The nanobody covers a mixed surface on CSA09_01350, a bacterial YcgL domain-containing protein. A short helix and its neighbouring loop offer proline and leucine side chains, a strand adds tryptophan and leucine, and the end of another helix presents polar groups. All structures and binding outcomes here come from computation, and none has been measured.

Target sequence: MQCTVYKSTKKQDAYIYIAIKDDFSCVPESLLKLFGEPVHVMDLDLQPERKLAQEKTAEVLQNLGEQGWHLQMPRENNWGMIKH

Starting nanobody: QVQLVESGGGLVQAGGSLRLSCAASGFTSIILIFRWYRQAPGKEREWVAAIYWEGGRTYYADSVKGRFTISRDNAKNTVYLQMNSLKPEDTAVYYCNVLEIDADLNQYTYWGQGTQVTVSA

Structure prediction before any mutation:
Amino acid sequence: MQCTVYKSTKKQDAYIYIAIKDDFSCVPESLLKLFGEPVHVMDLDLQPERKLAQEKTAEVLQNLGEQGWHLQMPRENNWGMIKH
Amino acid sequence: QVQLVESGGGLVQAGGSLRLSCAASGFTSIILIFRWYRQAPGKEREWVAAIYWEGGRTYYADSVKGRFTISRDNAKNTVYLQMNSLKPEDTAVYYCNVLEIDADLNQYTYWGQGTQVTVSA
């Protein structure tokens, strides 16, 4: 699946994947305001077998298929957010 | 904090209609999207429909397009799923889901307990 990765200008190490290059119409307006102006990072051919450094490929593919975007946040060492 | 309460499920004959409601409360962040999912016995949970809170844009799974309509009442923080032309294949537990985001871009997802829809032949 083709997608495009942009980085946030307002939140360090936050990225958004977009299913249709340069088309942010599927991204909620309030999210875009918080994300800031997107800065292009790379075009990506995302296959189920491809491993991403900080995300689960299956989750990215599901979000791109269901909503057209996927927001990747930096990893946190904060146990209050990750504990099961 | 966020609580989602589904209602409106029941037993209906094929070709009939039902309207599901999802009443939401306890939001402390920005509401982005309400969604309906469903899960039939022995199957994976599947996405059904979504409505963007701001702007009201709607999206549907192919299996329900033209038969189901998602809508909202922002004053009541309530989302509806109008299900028409129901088929036995629509039998499932239907779940309401909401996506919130805070000012730091942290995403929060909440689920209701589900409401049973049974469509008889």

Numbering runs sequentially along each chain, without an antibody scheme. Every change is made in the nanobody, and each variant is built on and compared with the incumbent, the best design so far.

The first variant puts phenylalanine in place of Leu105, in CDR3, and is predicted to destabilize the complex greatly. The leucine rests among the target's Lys11, Leu34, Phe35 and Met73. Phenylalanine is also hydrophobic, but its rigid ring may fit this patch poorly, and the variant cannot be placed reliably on the target.

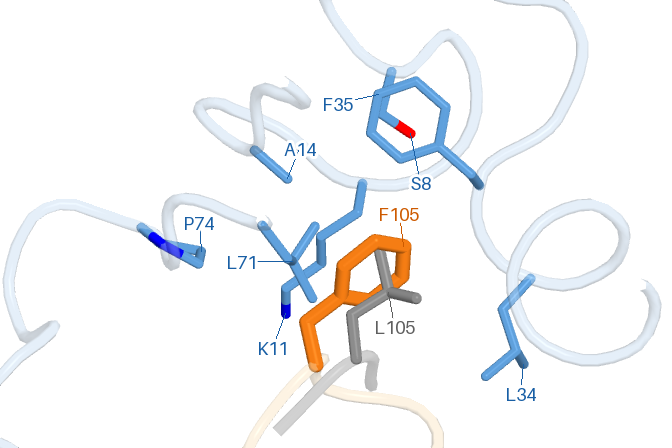
Phenylalanine in place of Leu105 near the target's Lys11, Leu34 and Phe35, with the old side chain gray, the new one orange and target residues blue. Throughout, dashed lines are the polar contacts of just the one model drawn; the text goes by what most predictions agree on, which may be fewer bonds.

Phenylalanine in place of Tyr59, in CDR2, is predicted to destabilize the complex. The tyrosine only grazes the target's Cys26, so its contacts do not explain why removing a hydroxyl leaves the binding geometry uncertain.

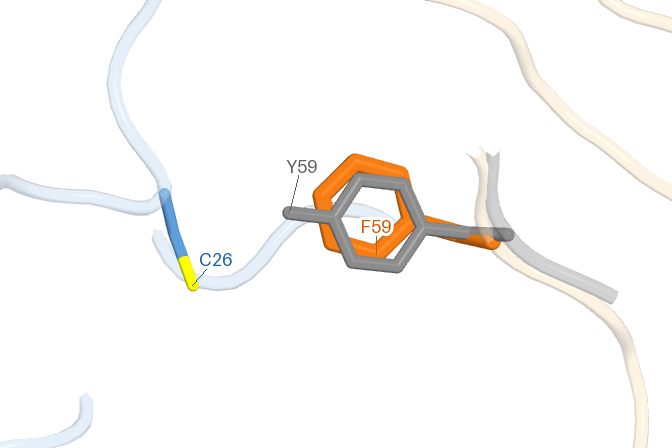
Phenylalanine in place of Tyr59, beside the target's Cys26.

With proline in place of Glu54, also in CDR2, the prediction is a strongly destabilized complex. The glutamate hydrogen-bonds to the target's Ser30, despite lying against the like-charged Glu29. Proline removes that repulsion, but it also forfeits the side-chain bond and constrains the loop, which probably costs more. No dependable arrangement emerges.

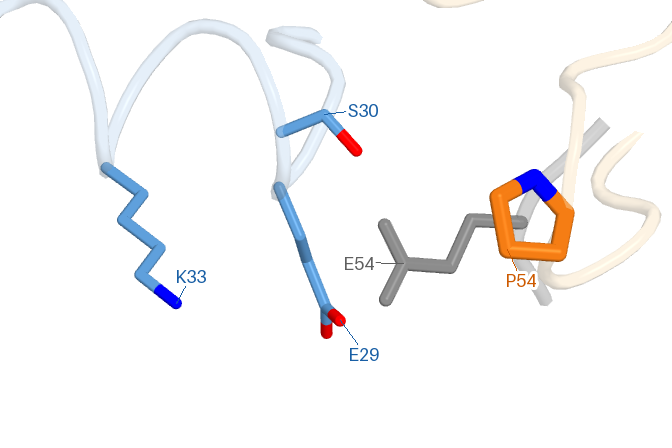
Proline in place of Glu54, with the target's Glu29, Ser30 and Lys33.

Aspartate in place of Tyr59, together with valine in place of Ile101 in CDR3, is predicted to destabilize the complex severely. Valine shortens a side chain that reaches the target's Leu31, while aspartate adds charge near a surface that carries the acidic Glu66. Either could contribute, and the modelled structure is too uncertain to say.

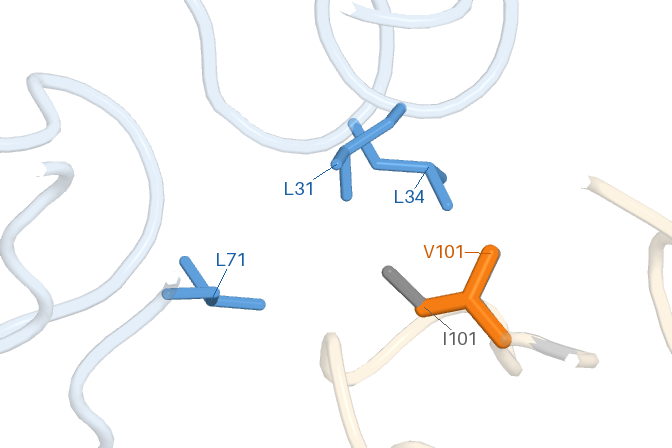
Valine in place of Ile101, with the target's Leu31, Leu34 and Leu71.

The next variant has phenylalanine in place of both Tyr52 in CDR2 and Leu99 in CDR3, and is expected to destabilize the complex. Tyr52 lies against the target's Cys26 and Pro28 and hydrogen-bonds to Trp69 and the Cys26 backbone; Leu99 leans on Trp69. The lost hydroxyl or the added bulk may be responsible, though there is no trustworthy pose to inspect.

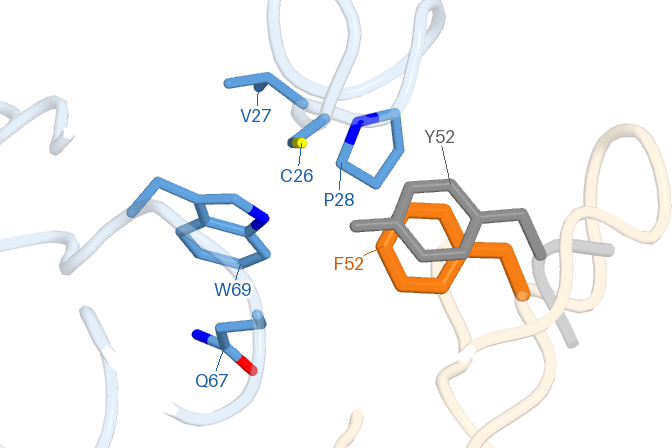
Phenylalanine in place of Tyr52, with the target's Cys26, Pro28 and Trp69.

Serine in place of Ile101 and proline in place of Asp104 bring a large predicted destabilization. Serine gives up the hydrophobic contact with the target's Leu31. Asp104 merely brushes the target's Lys11 and Met73, but proline could reshape CDR3 right beside Leu105. The docking becomes uncertain, and the effects cannot be separated.

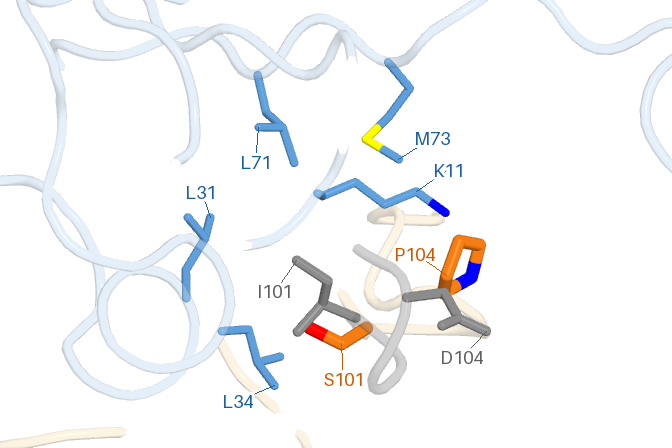
Serine in place of Ile101 and proline in place of Asp104, laid onto the earlier design's pose near the target's Lys11, Leu31 and Met73.

Arginine in place of Glu54, paired with valine in place of Leu105, is predicted to destabilize the complex sharply. Arginine might seem a natural partner for the target's Glu29, but it replaces the group that bonds to Ser30, and valine has less reach into the hydrophobic patch. The model settles on no convincing placement.

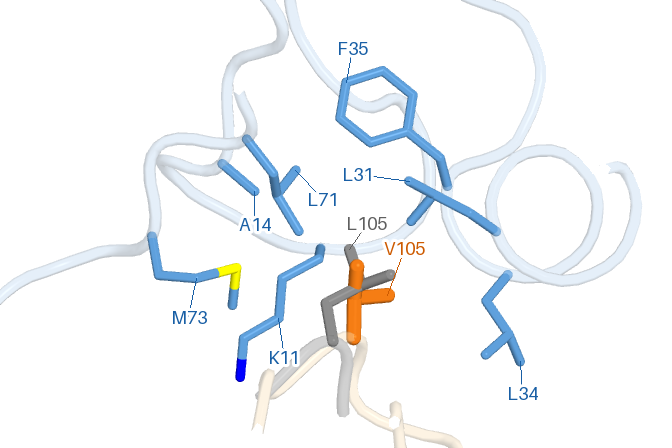
Valine in place of Leu105, with the target's Lys11, Leu34, Phe35 and Met73.

For glutamine in place of Glu54 with tryptophan in place of Leu105, the model predicts a heavily destabilized complex. Glutamine keeps the glutamate's length without its charge, while tryptophan is far bulkier than leucine. Crowding would agree with the phenylalanine result at 105, but the pose is unresolved and glutamine is not tested alone.

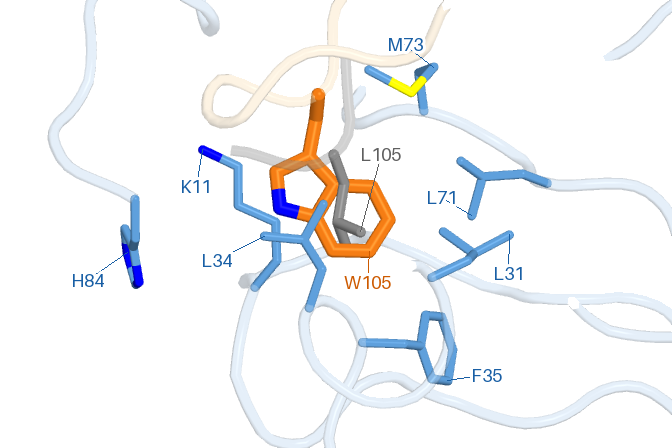
Tryptophan in place of Leu105, with the target's Lys11, Leu34, Phe35 and Met73.

Tyrosine in place of Arg35, in CDR1, is predicted to destabilize the complex. The arginine hydrogen-bonds to the target's Gln67, next to Glu66. A stiff, neutral ring probably suits this site less well than a flexible cation, although its own contacts cannot be established.

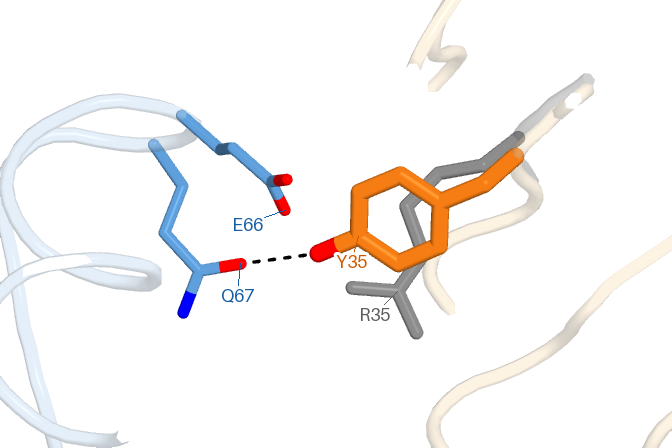
Tyrosine in place of Arg35, with the target's Glu66 and Gln67.

Lysine in place of Arg35, combined with asparagine in place of Tyr52, is predicted to stabilize the complex. Lysine keeps the bond to the target's Gln67 and adds a salt bridge with Glu66. Asparagine retains the bond to the Cys26 backbone while giving up the tyrosine's other contacts. Elsewhere, the nanobody's Leu32 gains contact with the target's Trp69, Ile101 loses Leu31, and Glu54's charge moves away from Glu29. The salt bridge is a plausible benefit, but neither change is isolated. Both pass into the new incumbent.

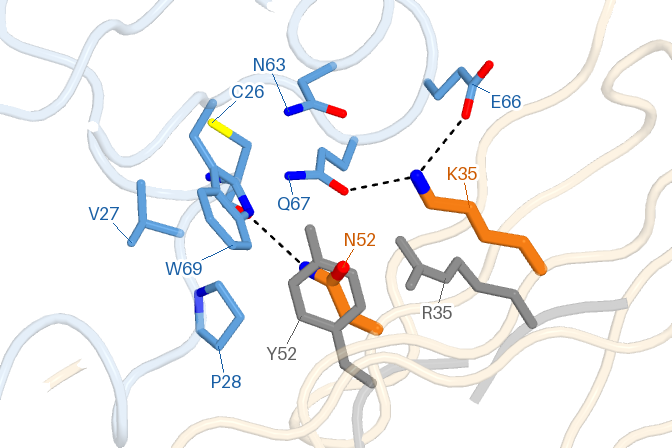
Lysine in place of Arg35 and asparagine in place of Tyr52, with the target's Cys26, Glu66, Gln67 and Trp69.

With methionine in place of Leu32 in CDR1 and glutamate in place of Tyr110 in CDR3, the complex is predicted to be stabilized. Leu32 touches the target's Pro28, Leu31 and Trp69, yet methionine makes no lasting contact, and neither does either residue at 110. Instead, the nanobody's Ile31 settles onto the target's Pro28, Ser30 and Leu31. The gain may therefore be indirect, through a rearranged CDR1. Both changes are kept.

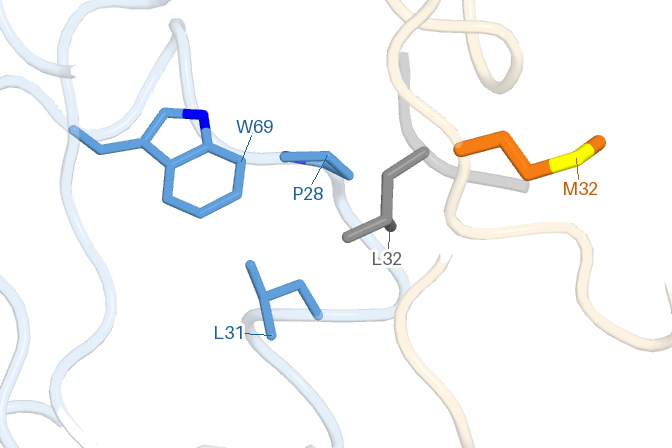
Methionine in place of Leu32, with the target's Pro28, Leu31 and Trp69.

Leucine in place of Asn52 and phenylalanine in place of Leu99 are together predicted to destabilize the complex greatly. The new residues find hydrophobic partners, the target's Pro28 and Trp69 respectively. However, the bond to the Cys26 backbone disappears, and Leu105 loses the target's Phe35. The added packing seems a poor exchange, though either change could be the cause.

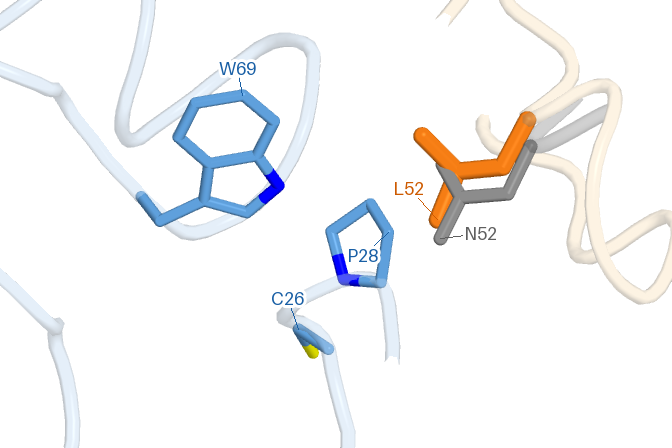
Leucine in place of Asn52, with the target's Cys26, Pro28 and Trp69.

Isoleucine in place of Leu105 gives a predicted destabilization. It still meets the target's Lys11, Leu34 and Met73, but trades Phe35 for Leu71. Since the two residues are isomers, this patch appears to select for shape as well as hydrophobicity.

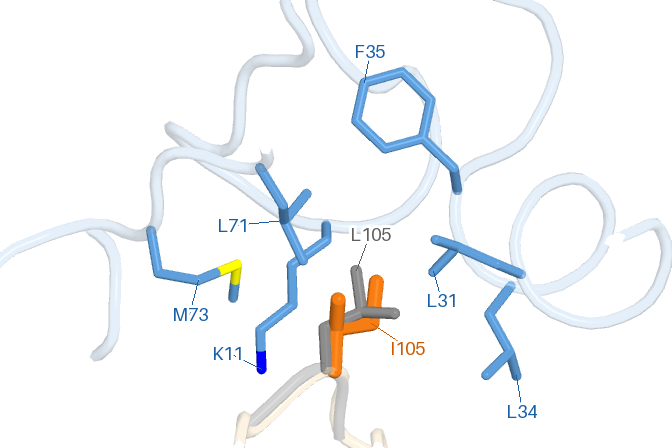
Isoleucine in place of Leu105, with the target's Leu34, Phe35, Leu71 and Met73.

Glycine in place of Ile31, in CDR1, is expected to destabilize the complex severely. The isoleucine covers the target's Pro28, Ser30 and Leu31, whereas glycine scarcely reaches the first two. New contacts from the nanobody's Ile30 and Leu105 apparently cannot make up for the missing side chain and a looser backbone.

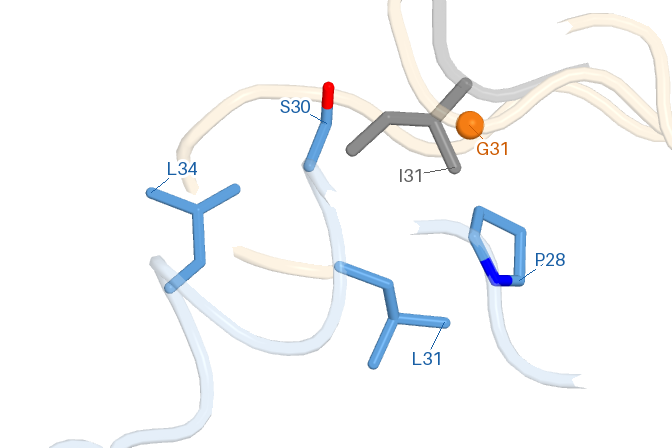
Glycine in place of Ile31, with the target's Pro28, Ser30 and Leu31.

A variant with glutamine in place of Ile30 in CDR1 and isoleucine in place of Asp102 in CDR3 is predicted to destabilize the complex. Glutamine loses Ile30's contact with the target's Ser30, while position 102 only skims Leu34 before and after. The lost contact may matter, but so may the pair's effects on loop shape.

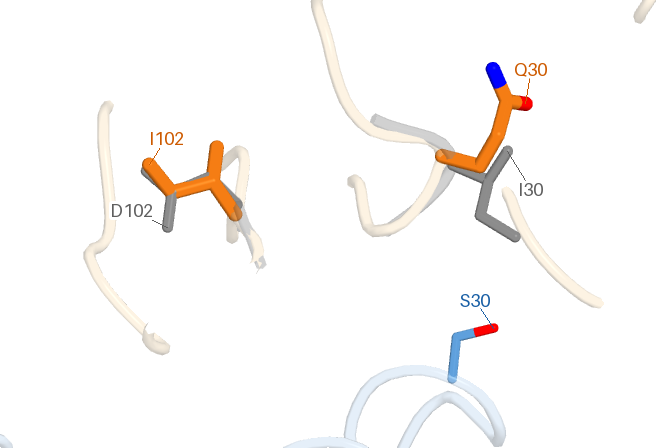
Glutamine in place of Ile30 and isoleucine in place of Asp102, with the target's Ser30.

Asparagine in place of Tyr59 is predicted to stabilize the complex. In the incumbent, the tyrosine rests against the target's Cys26; asparagine instead hydrogen-bonds to the backbone of Gly65 and Glu66, and the nanobody's Ile33 regains contact with Pro28. A small neutral amide likely suits this helix end, where phenylalanine offers no such bonds and aspartate has no side-chain donor. The change is carried forward.

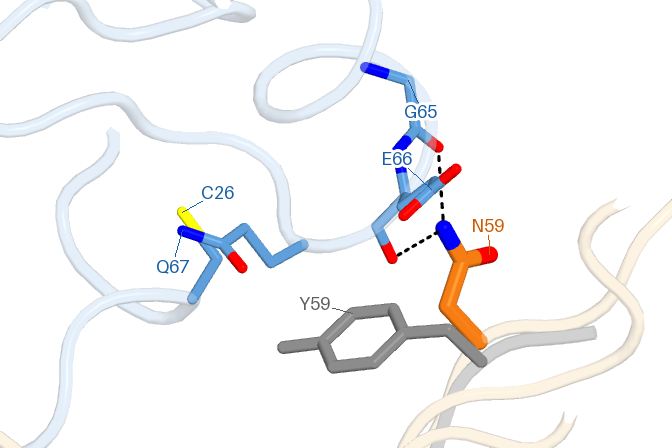
Asparagine in place of Tyr59, with the target's Cys26, Gly65 and Glu66.

With aspartate in place of Glu54, the prediction is a destabilized complex. Glutamate here hydrogen-bonds to the target's Ser30 and to the backbone of Glu29 and Ser30, at the start of a helix, where a carboxylate is often welcome. Aspartate has the same charge but hardly reaches Ser30, suggesting that length matters.

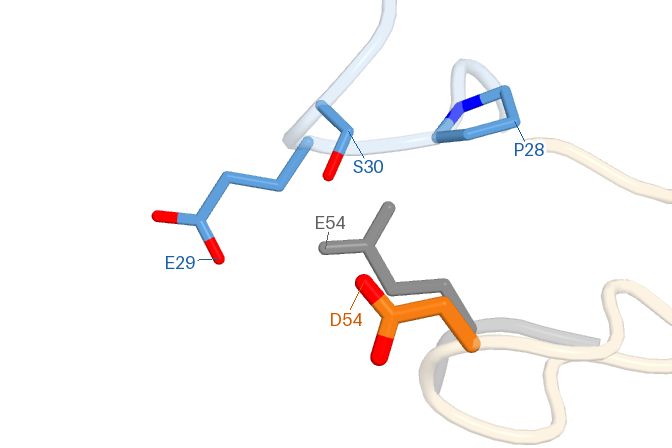
Aspartate in place of Glu54, with the target's Pro28, Glu29 and Ser30.

The best design overall carries Met32, Lys35, Asn52, Asn59 and Glu110. Its complex is predicted to be far more stable than the starting one, and its interface is modelled with confidence.

Final nanobody: QVQLVESGGGLVQAGGSLRLSCAASGFTSIIMIFKWYRQAPGKEREWVAAINWEGGRTNYADSVKGRFTISRDNAKNTVYLQMNSLKPEDTAVYYCNVLEIDADLNQYTEWGQGTQVTVSA

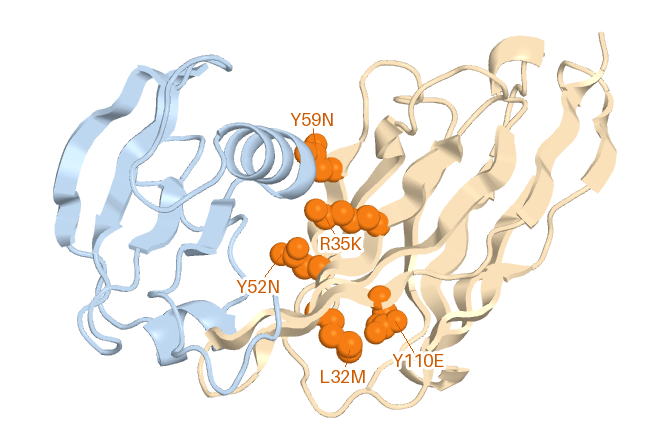
The whole final complex, with the target pale blue, the nanobody pale orange and the side chains that differ from the start as orange spheres.

On this target, the predictions favor closely fitted aliphatic side chains alongside well-placed polar groups. The nanobody's Leu105 suits the patch formed by the target's Lys11, Leu34, Phe35, Leu71 and Met73, and Ile31 covers the target's Pro28 and Leu31, supported by Ile33 and Ile101. Glu54 reaches the helix start at Glu29 and Ser30, while Asn59 bonds to the backbone of Gly65 and Glu66. With evidence only from paired changes, the predictions also favor lysine at 35, facing the target's Glu66 and Gln67, and a hydrogen-bonding residue at 52 for the Cys26 backbone. They argue against rings or beta-branching at 105, removing the side chain at 31, tyrosine at 35, and shortening Glu54 or discarding it merely because a like charge lies nearby.